The target is the Agenet domain-containing protein from Amborella trichopoda, possibly just one domain of it.

Target sequence: MSKGTRAFRKGSRVEVGSDEDGFKGAWFTATVTKMVGKFRVTVEYDNLMSDDEKGPLVETVEVLNVRPLPPSDTPRAFSLYEEVDAFHNDGWWVGVITKVIAEGPTYIVYFRNSGEEMLFELNELRVHQDFVDGHWVLASSQVSYANGALTLSLSLS

Starting minibinder: GRLEEARRLARRLLRLAGNPGEFYRRADEIAREIADDIEALRAFDRRVVENPSLDQHQLAKEASRILFRYMRRWLRRNSPRYRELLEQ

Predicted starting complex, target first:
């Protein structure tokens, strides 16, 4: 039962991630459609389409790459150098605010994994959170995982 | 041929998306995936060429989404981990 904090069932609303190149730092919303043994689930994605484009992508993934939906937060302005998730390429991609335009609601986000910068509106952004040992944690509290990211966040608040 | 056109379209989409990282290194590989389903990209490219006043930030996002779809298809077909999962 070491995976009790990641126990999913048919109908669970989840996000699926990967450490494959081209997907790092992204989470894609989906619904669990089937349990496949102890360590895998089949999911149907909300936004990703099958390779033939005839329907939603359905695939079997490792439970370790699956997390619940993050808690919603009250919309708020983001600060320079704050870590966010931006909705991009049909998923939520971690990035850093590198410019605030007109006090919001428009921002430039830098994506560390691709080296890209892109413009996003406030409604395309959410606070970045990590799911650690069954609990959601904010980026500002990730001292135990990334000292560099913590230092940047603290220096900009 | 179709592959040469797909390469041209892929590089135009990369420029529009402003995406120099992984997509840039894989433009030729992604072009093969594009060549099999080129009509959507032709339509997108035509719209961009014929309408220079369109919102460039939204066009960049659209271009990136198109390229990401083909890159995802390429990665799925060429990732050893993913192929192993599909065979189960």

All structures and binding effects here were predicted by computer, and none was measured in a lab.

## Mutant 1: F68Q/R72H/L75F/R81W

Binder F68 sat against target F23, F28, N89 and W93. Binder R72 touched target F23, L48 and the M49 backbone, while L75 met target F23 and R81 paired with target D19 and E62. The model rated this mutant far less likely to bind than the starting baseline. No reliable pose emerged. Putting polar glutamine into an aromatic cluster is a plausible cause, though the edits were not separated.

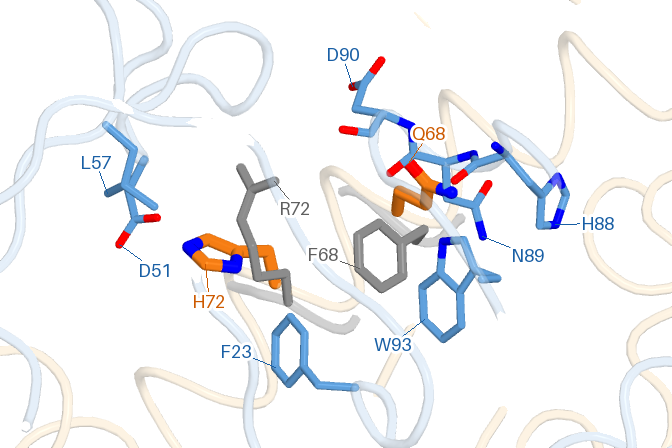
F68Q/R72H overlaid on the earlier pose near target F23, N89 and W93, with old side chains gray, new ones orange and target residues blue. In every panel, a dashed line is a polar contact in that particular model; the text counts only contacts that most of the models share.

## Mutant 2: P20L/G21R/H57F/R69Y

On the binder, P20 had no steady contact, G21 grazed target S114, H57 rested on target L119 and R69 formed a salt bridge with target E53. Binding became far less likely, by the model, which could not place the binder confidently. Tyrosine cannot keep that salt bridge, and arginine may have crowded the space around glycine.

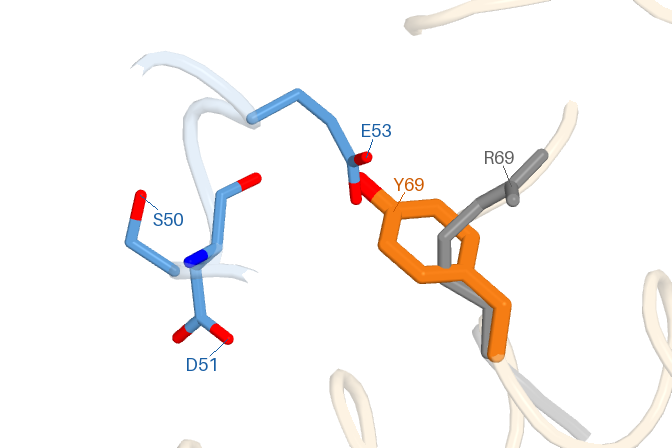
R69Y overlaid on the earlier pose beside target S50, D51 and E53.

## Mutant 3: E22R/L75Y/S79N/L86R

Binder E22 and L86 had no lasting contacts, L75 touched target F23, and S79 hydrogen-bonded to target E20. This mutant was more likely to bind, by the model, and became the baseline.

The new R22 reached target H88, W93 and S114 and formed a salt bridge with E116. Binder Y75 kept target F23 and added a hydrogen bond to the target D21 backbone. N79 retained the bond to target E20, and R86 stayed free. Removing a negative charge near target E116 probably helped, but the credit belongs to the whole set.

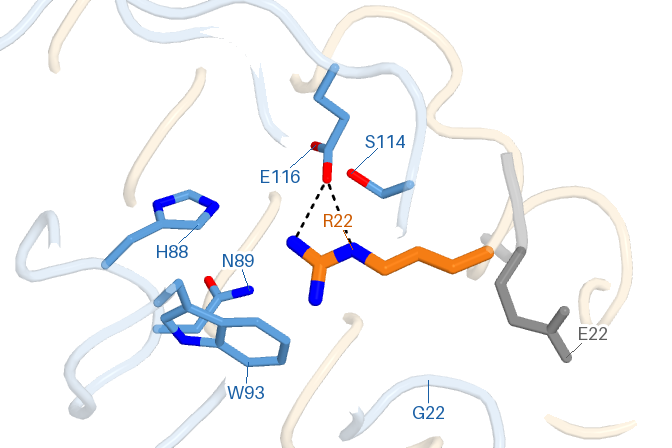
E22R among target H88, W93, S114 and E116.

## Mutant 4: L85E/Q88R

Binder L85 lay against target R40 and E62, and binder Q88 also leaned on R40. The model judged the mutant less likely to bind. E85 only brushed target T60 and R88 found no partner, suggesting that the lost packing on target R40 had been useful.

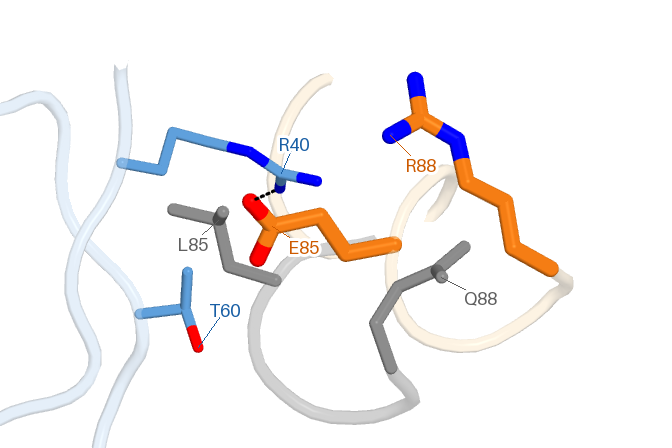
L85E/Q88R near target R40 and T60, with the old binder overlaid on the new pose.

## Mutant 5: A60G/M71Q

Binder A60 made no steady contact, while M71 touched target G22. The predicted likelihood of binding fell sharply, with no dependable pose. Glycine may have loosened the binder's main contact helix, and glutamine offers less nonpolar surface than methionine.

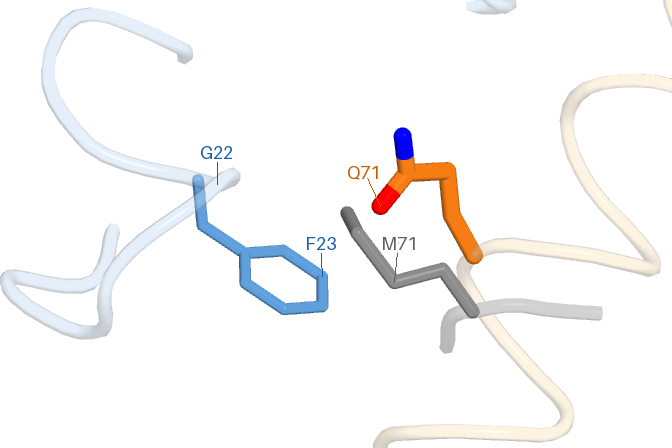
M71Q overlaid on the earlier pose by target G22 and F23.

## Mutant 6: R12E/Q56G

Neither binder R12 nor Q56 consistently touched the target. By the model, the mutant was much less likely to bind, and its pose was uncertain. Contacts don't explain this, though a helical glycine or extra negative charge facing an acidic target might.

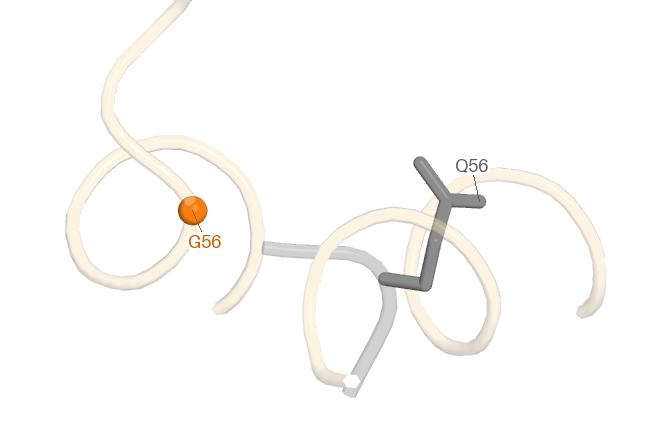
Q56G overlaid on the earlier pose, with no target residue close enough to draw.

## Mutant 7: A17V/N79Y

Binder A17 had no regular partner, and N79 hydrogen-bonded to target E20. The pair made binding less likely in the model. V17 skimmed target E116 and M118, while Y79 merely rested on target E20. The lost hydrogen bond may have mattered, although others appeared elsewhere.

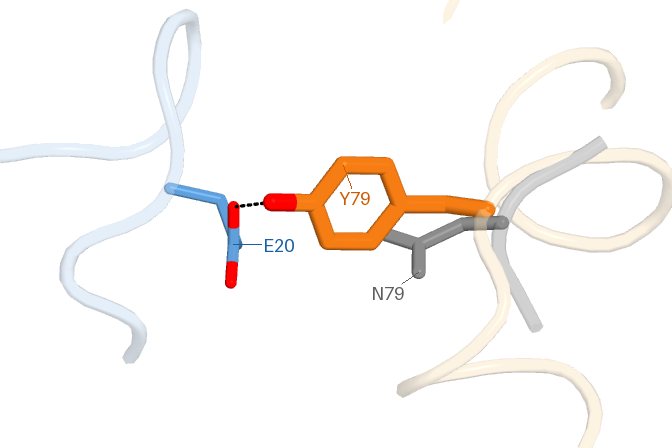
N79Y beside target E20.

## Mutant 8: P20Y/M71I

Binder P20 sat against target E116, and M71 against target G22. This mutant came out less likely to bind, by the model. Y20 reached target H88 and bonded to E116 through its backbone, but I71 lost contact and binder R26 lost its salt bridge to target D21. Those losses may have outweighed the gains.

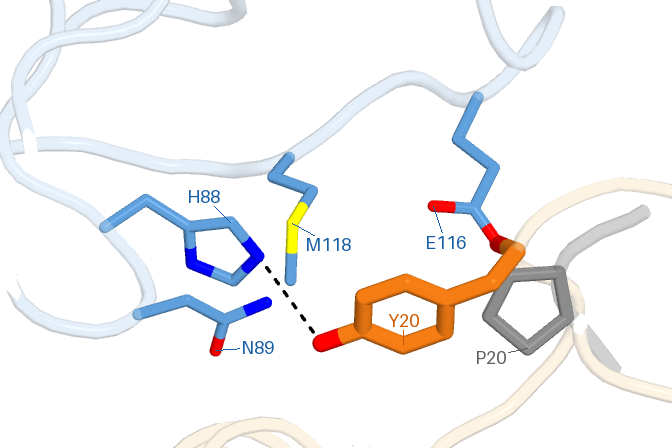
P20Y near target H88, N89, E116 and M118.

## Mutant 9: L3E/R22S/Y75R/L85E

Binder L3 had no steady contact, and R22 engaged target H88, W93, S114 and E116. Binder Y75 met target D21 and F23, while L85 met target R40 and E62. The model considered binding less likely.

The pose shifted, with binder R75 pairing with target E59 and E85 bonding to target T60. S22 only grazed its surroundings, so serine was perhaps too small to replace arginine.

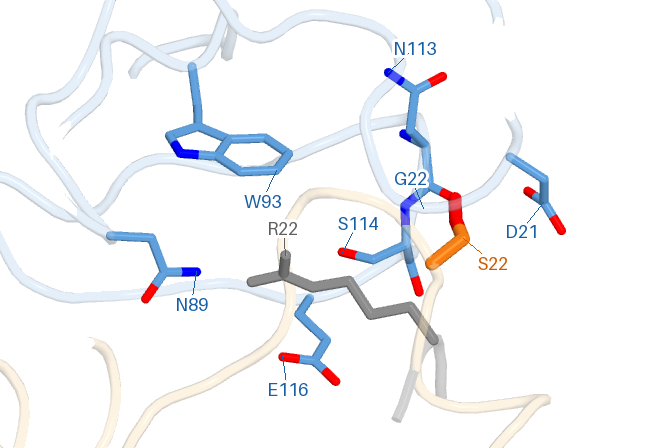
R22S near target D21, G22, N113 and S114.

## Mutant 10: G21S/K61D/R72S/Y75W

Binder G21 had no steady partner, whereas K61 lay on target F120 and paired with E124. Binder R72 covered target F23 and L48, and Y75 touched target D21 and F23. The mutant was far less likely to bind, by the model, and had no convincing pose. Aspartate would probably repel target E124, and serine at binder position 72 would leave a hydrophobic patch exposed.

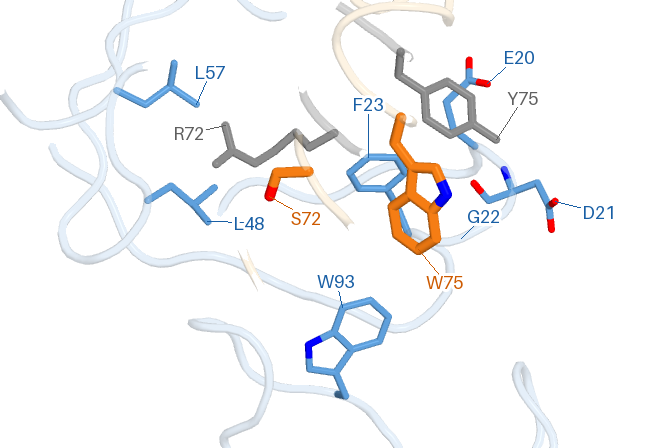
Y75W/R72S overlaid on the earlier pose near target D21, F23 and L48.

## Mutant 11: R22K/R72G/Y82F/L85R

Binder R22 contacted target H88, W93, S114 and E116, and R72 contacted target F23 and L48. Binder Y82 grazed target E59, and L85 touched target R40 and E62. Binding looked much less likely to the model, which settled on no clear pose. R72G is a natural suspect because it removes packing and weakens a helix, but it was not tested alone.

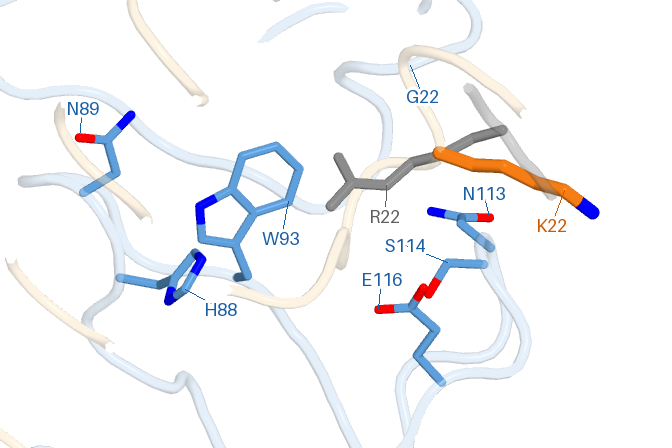
R22K near target H88, W93, S114 and E116.

## Mutant 12: A17D/F23Y/S64N/R86Y

Binder A17 and R86 lacked steady contacts. The binder's own F23 brushed target N89, to which binder S64 hydrogen-bonded. The model found this mutant far less likely to bind.

N64 bonded to target H88, N89 and E116, but D17 brought negative charge close to E116. Binder P20, R26 and K61 also lost contacts. Repulsion and a bulkier residue at 64 may both have disturbed the fit.

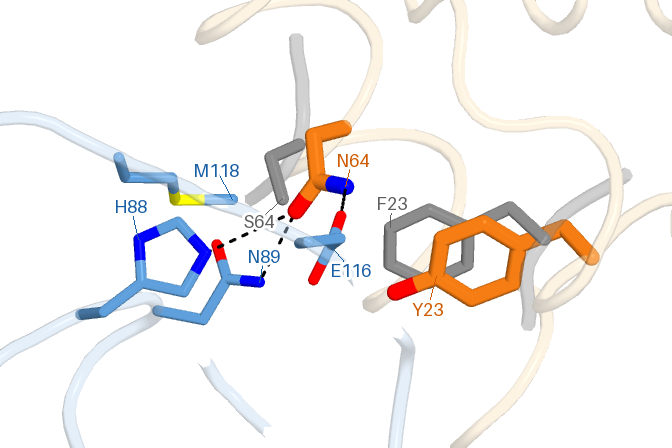
S64N/F23Y near target H88, N89 and E116.

## Mutant 13: R22F/R65H

Binder R22 touched target H88, W93 and S114 and paired with E116. Binder R65 had a salt bridge to target D90 and a backbone hydrogen bond to N89. By the model, these edits made binding more likely, and both entered the baseline.

F22 lay against target D21, G22 and S114, and the backbones of binder G21 and F22 both bonded to the target S114 backbone. H65 kept its bond to target N89, gained packing there and hydrogen-bonded to D90. Binder A60 also reached target M118. A closer fit apparently outweighed the lost salt bridges, though neither edit was isolated.

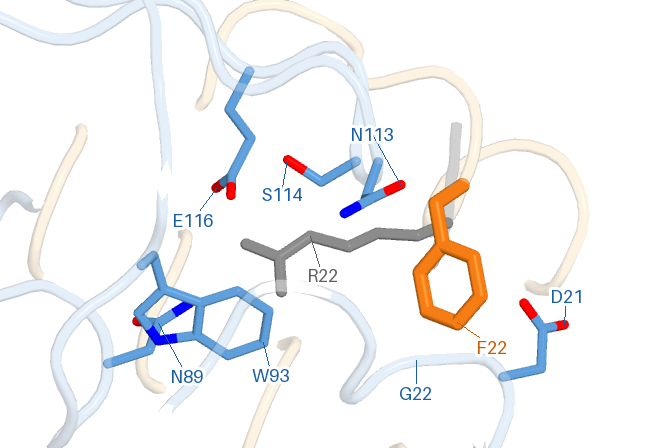
R22F near target D21, G22 and S114.

## Mutant 14: P20Y/A60L/S64H/Y75R

Binder P20 touched target E116, A60 touched target M118, and Y75 now only grazed target D21. Binder S64 hydrogen-bonded to target H88, N89 and E116. The modelled chance of binding dropped steeply.

R75 gained a salt bridge to target E20, but H64 lost serine's hydrogen bonds, L60 hardly met the target, and the backbone bonds to target S114 vanished. The larger side chains may have wedged the surfaces apart.

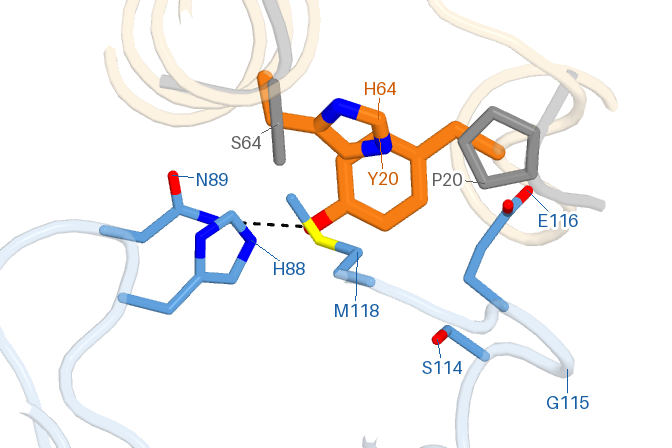
S64H/P20Y near target H88, N89, S114 and E116.

## Mutant 15: R72Y/R73L

Binder R72 lay on target F23 and L48 and bonded to the M49 backbone, while R73 just brushed target D51. The mutant was about as likely to bind as the baseline, by the model, and was not kept. Y72 still covered target F23, and L73 rested on target D51. This suggests that bulk at binder position 72 mattered more than charge.

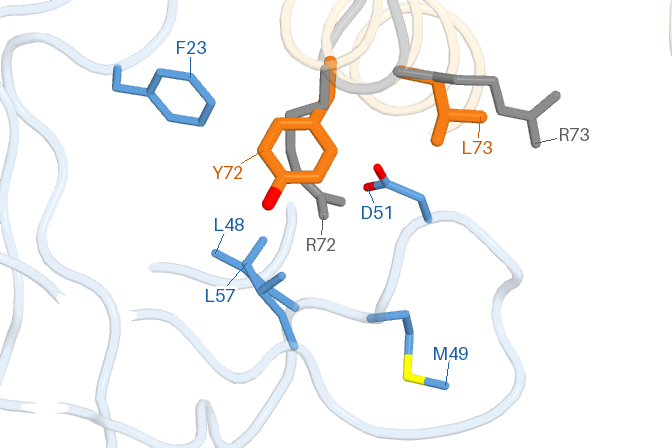
R72Y/R73L by target F23, L48, M49 and D51.

## Mutant 16: P20K/S64T/R73M/Y82Q

Binder P20 met target E116, and S64 bonded to target H88, N89 and E116. Binder R73 and Y82 only skimmed target D51 and E59, respectively. The model made this mutant out to be far less likely to bind and gave no trustworthy pose. Even threonine's extra methyl may have crowded position 64, though the other edits could be responsible.

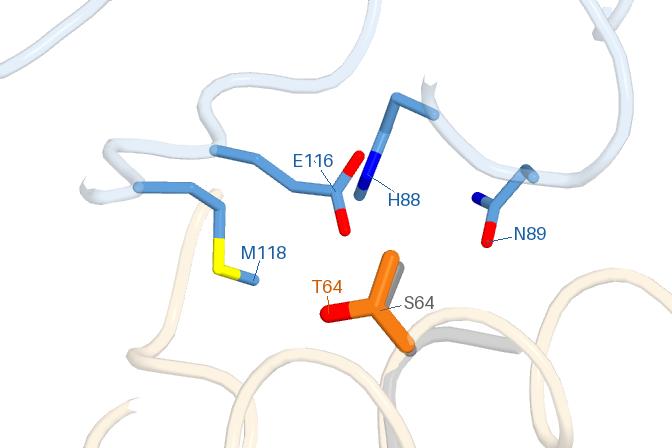
S64T overlaid on the earlier pose near target H88, N89 and E116.

## Mutant 17: A17I/P20A/R26F/Y82F

Binder A17 and Y82 grazed target M118 and E59, respectively. Binder P20 sat on target E116, and R26 paired with target D21. Binding was less likely, by the model. I17 and F82 gained packing on target E116 and E20, but A20 and F26 barely reached the target. The lost salt bridge and proline packing probably cost more than was gained.

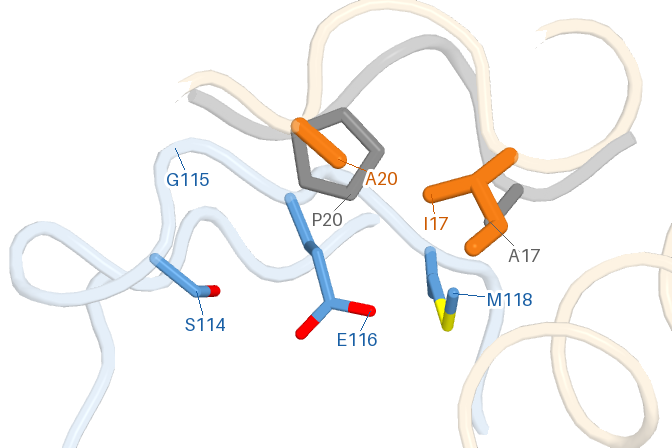
P20A/A17I near target S114, E116 and M118.

## What the predictions favor

The best design was mutant 13, carrying E22F/R65H/L75Y/S79N/L86R relative to the start. By the model, it was far more likely to bind than the starting design, and its interface was confidently predicted.

Final sequence: GRLEEARRLARRLLRLAGNPGFFYRRADEIAREIADDIEALRAFDRRVVENPSLDQHQLAKEASHILFRYMRRWYRRNNPRYRELREQ

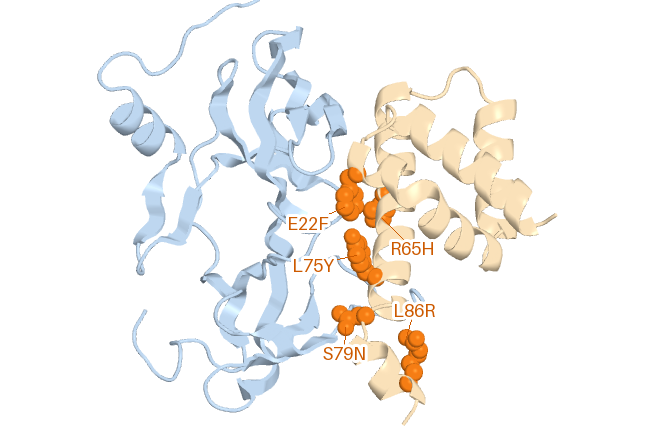
The final complex, with the target pale blue, the binder pale orange and side chains that differ from the start as orange spheres.

Since edits always came in groups, preferences at single positions are inferences. The predictions favor aromatic binder F68 against target F23, F28, L48, N89 and W93, with a large neighbor at 72, either arginine or tyrosine. Small binder residues A60 and S64 suit the close approach to target M118, H88, N89 and E116, and H65 suits target N89 and D90. Binder P20, G21 and F22 fit along target S114 and E116, partly through backbone hydrogen bonds.

Around that core, the predictions favor positive binder side chains facing target acids: R26 with D21, K61 with E124, R69 with E53, and R76 with D51 and E59. They disfavor acidic residues near target E116 or E124, glycine in the main contact helix, anything larger than serine at binder position 64, and replacing binder P20.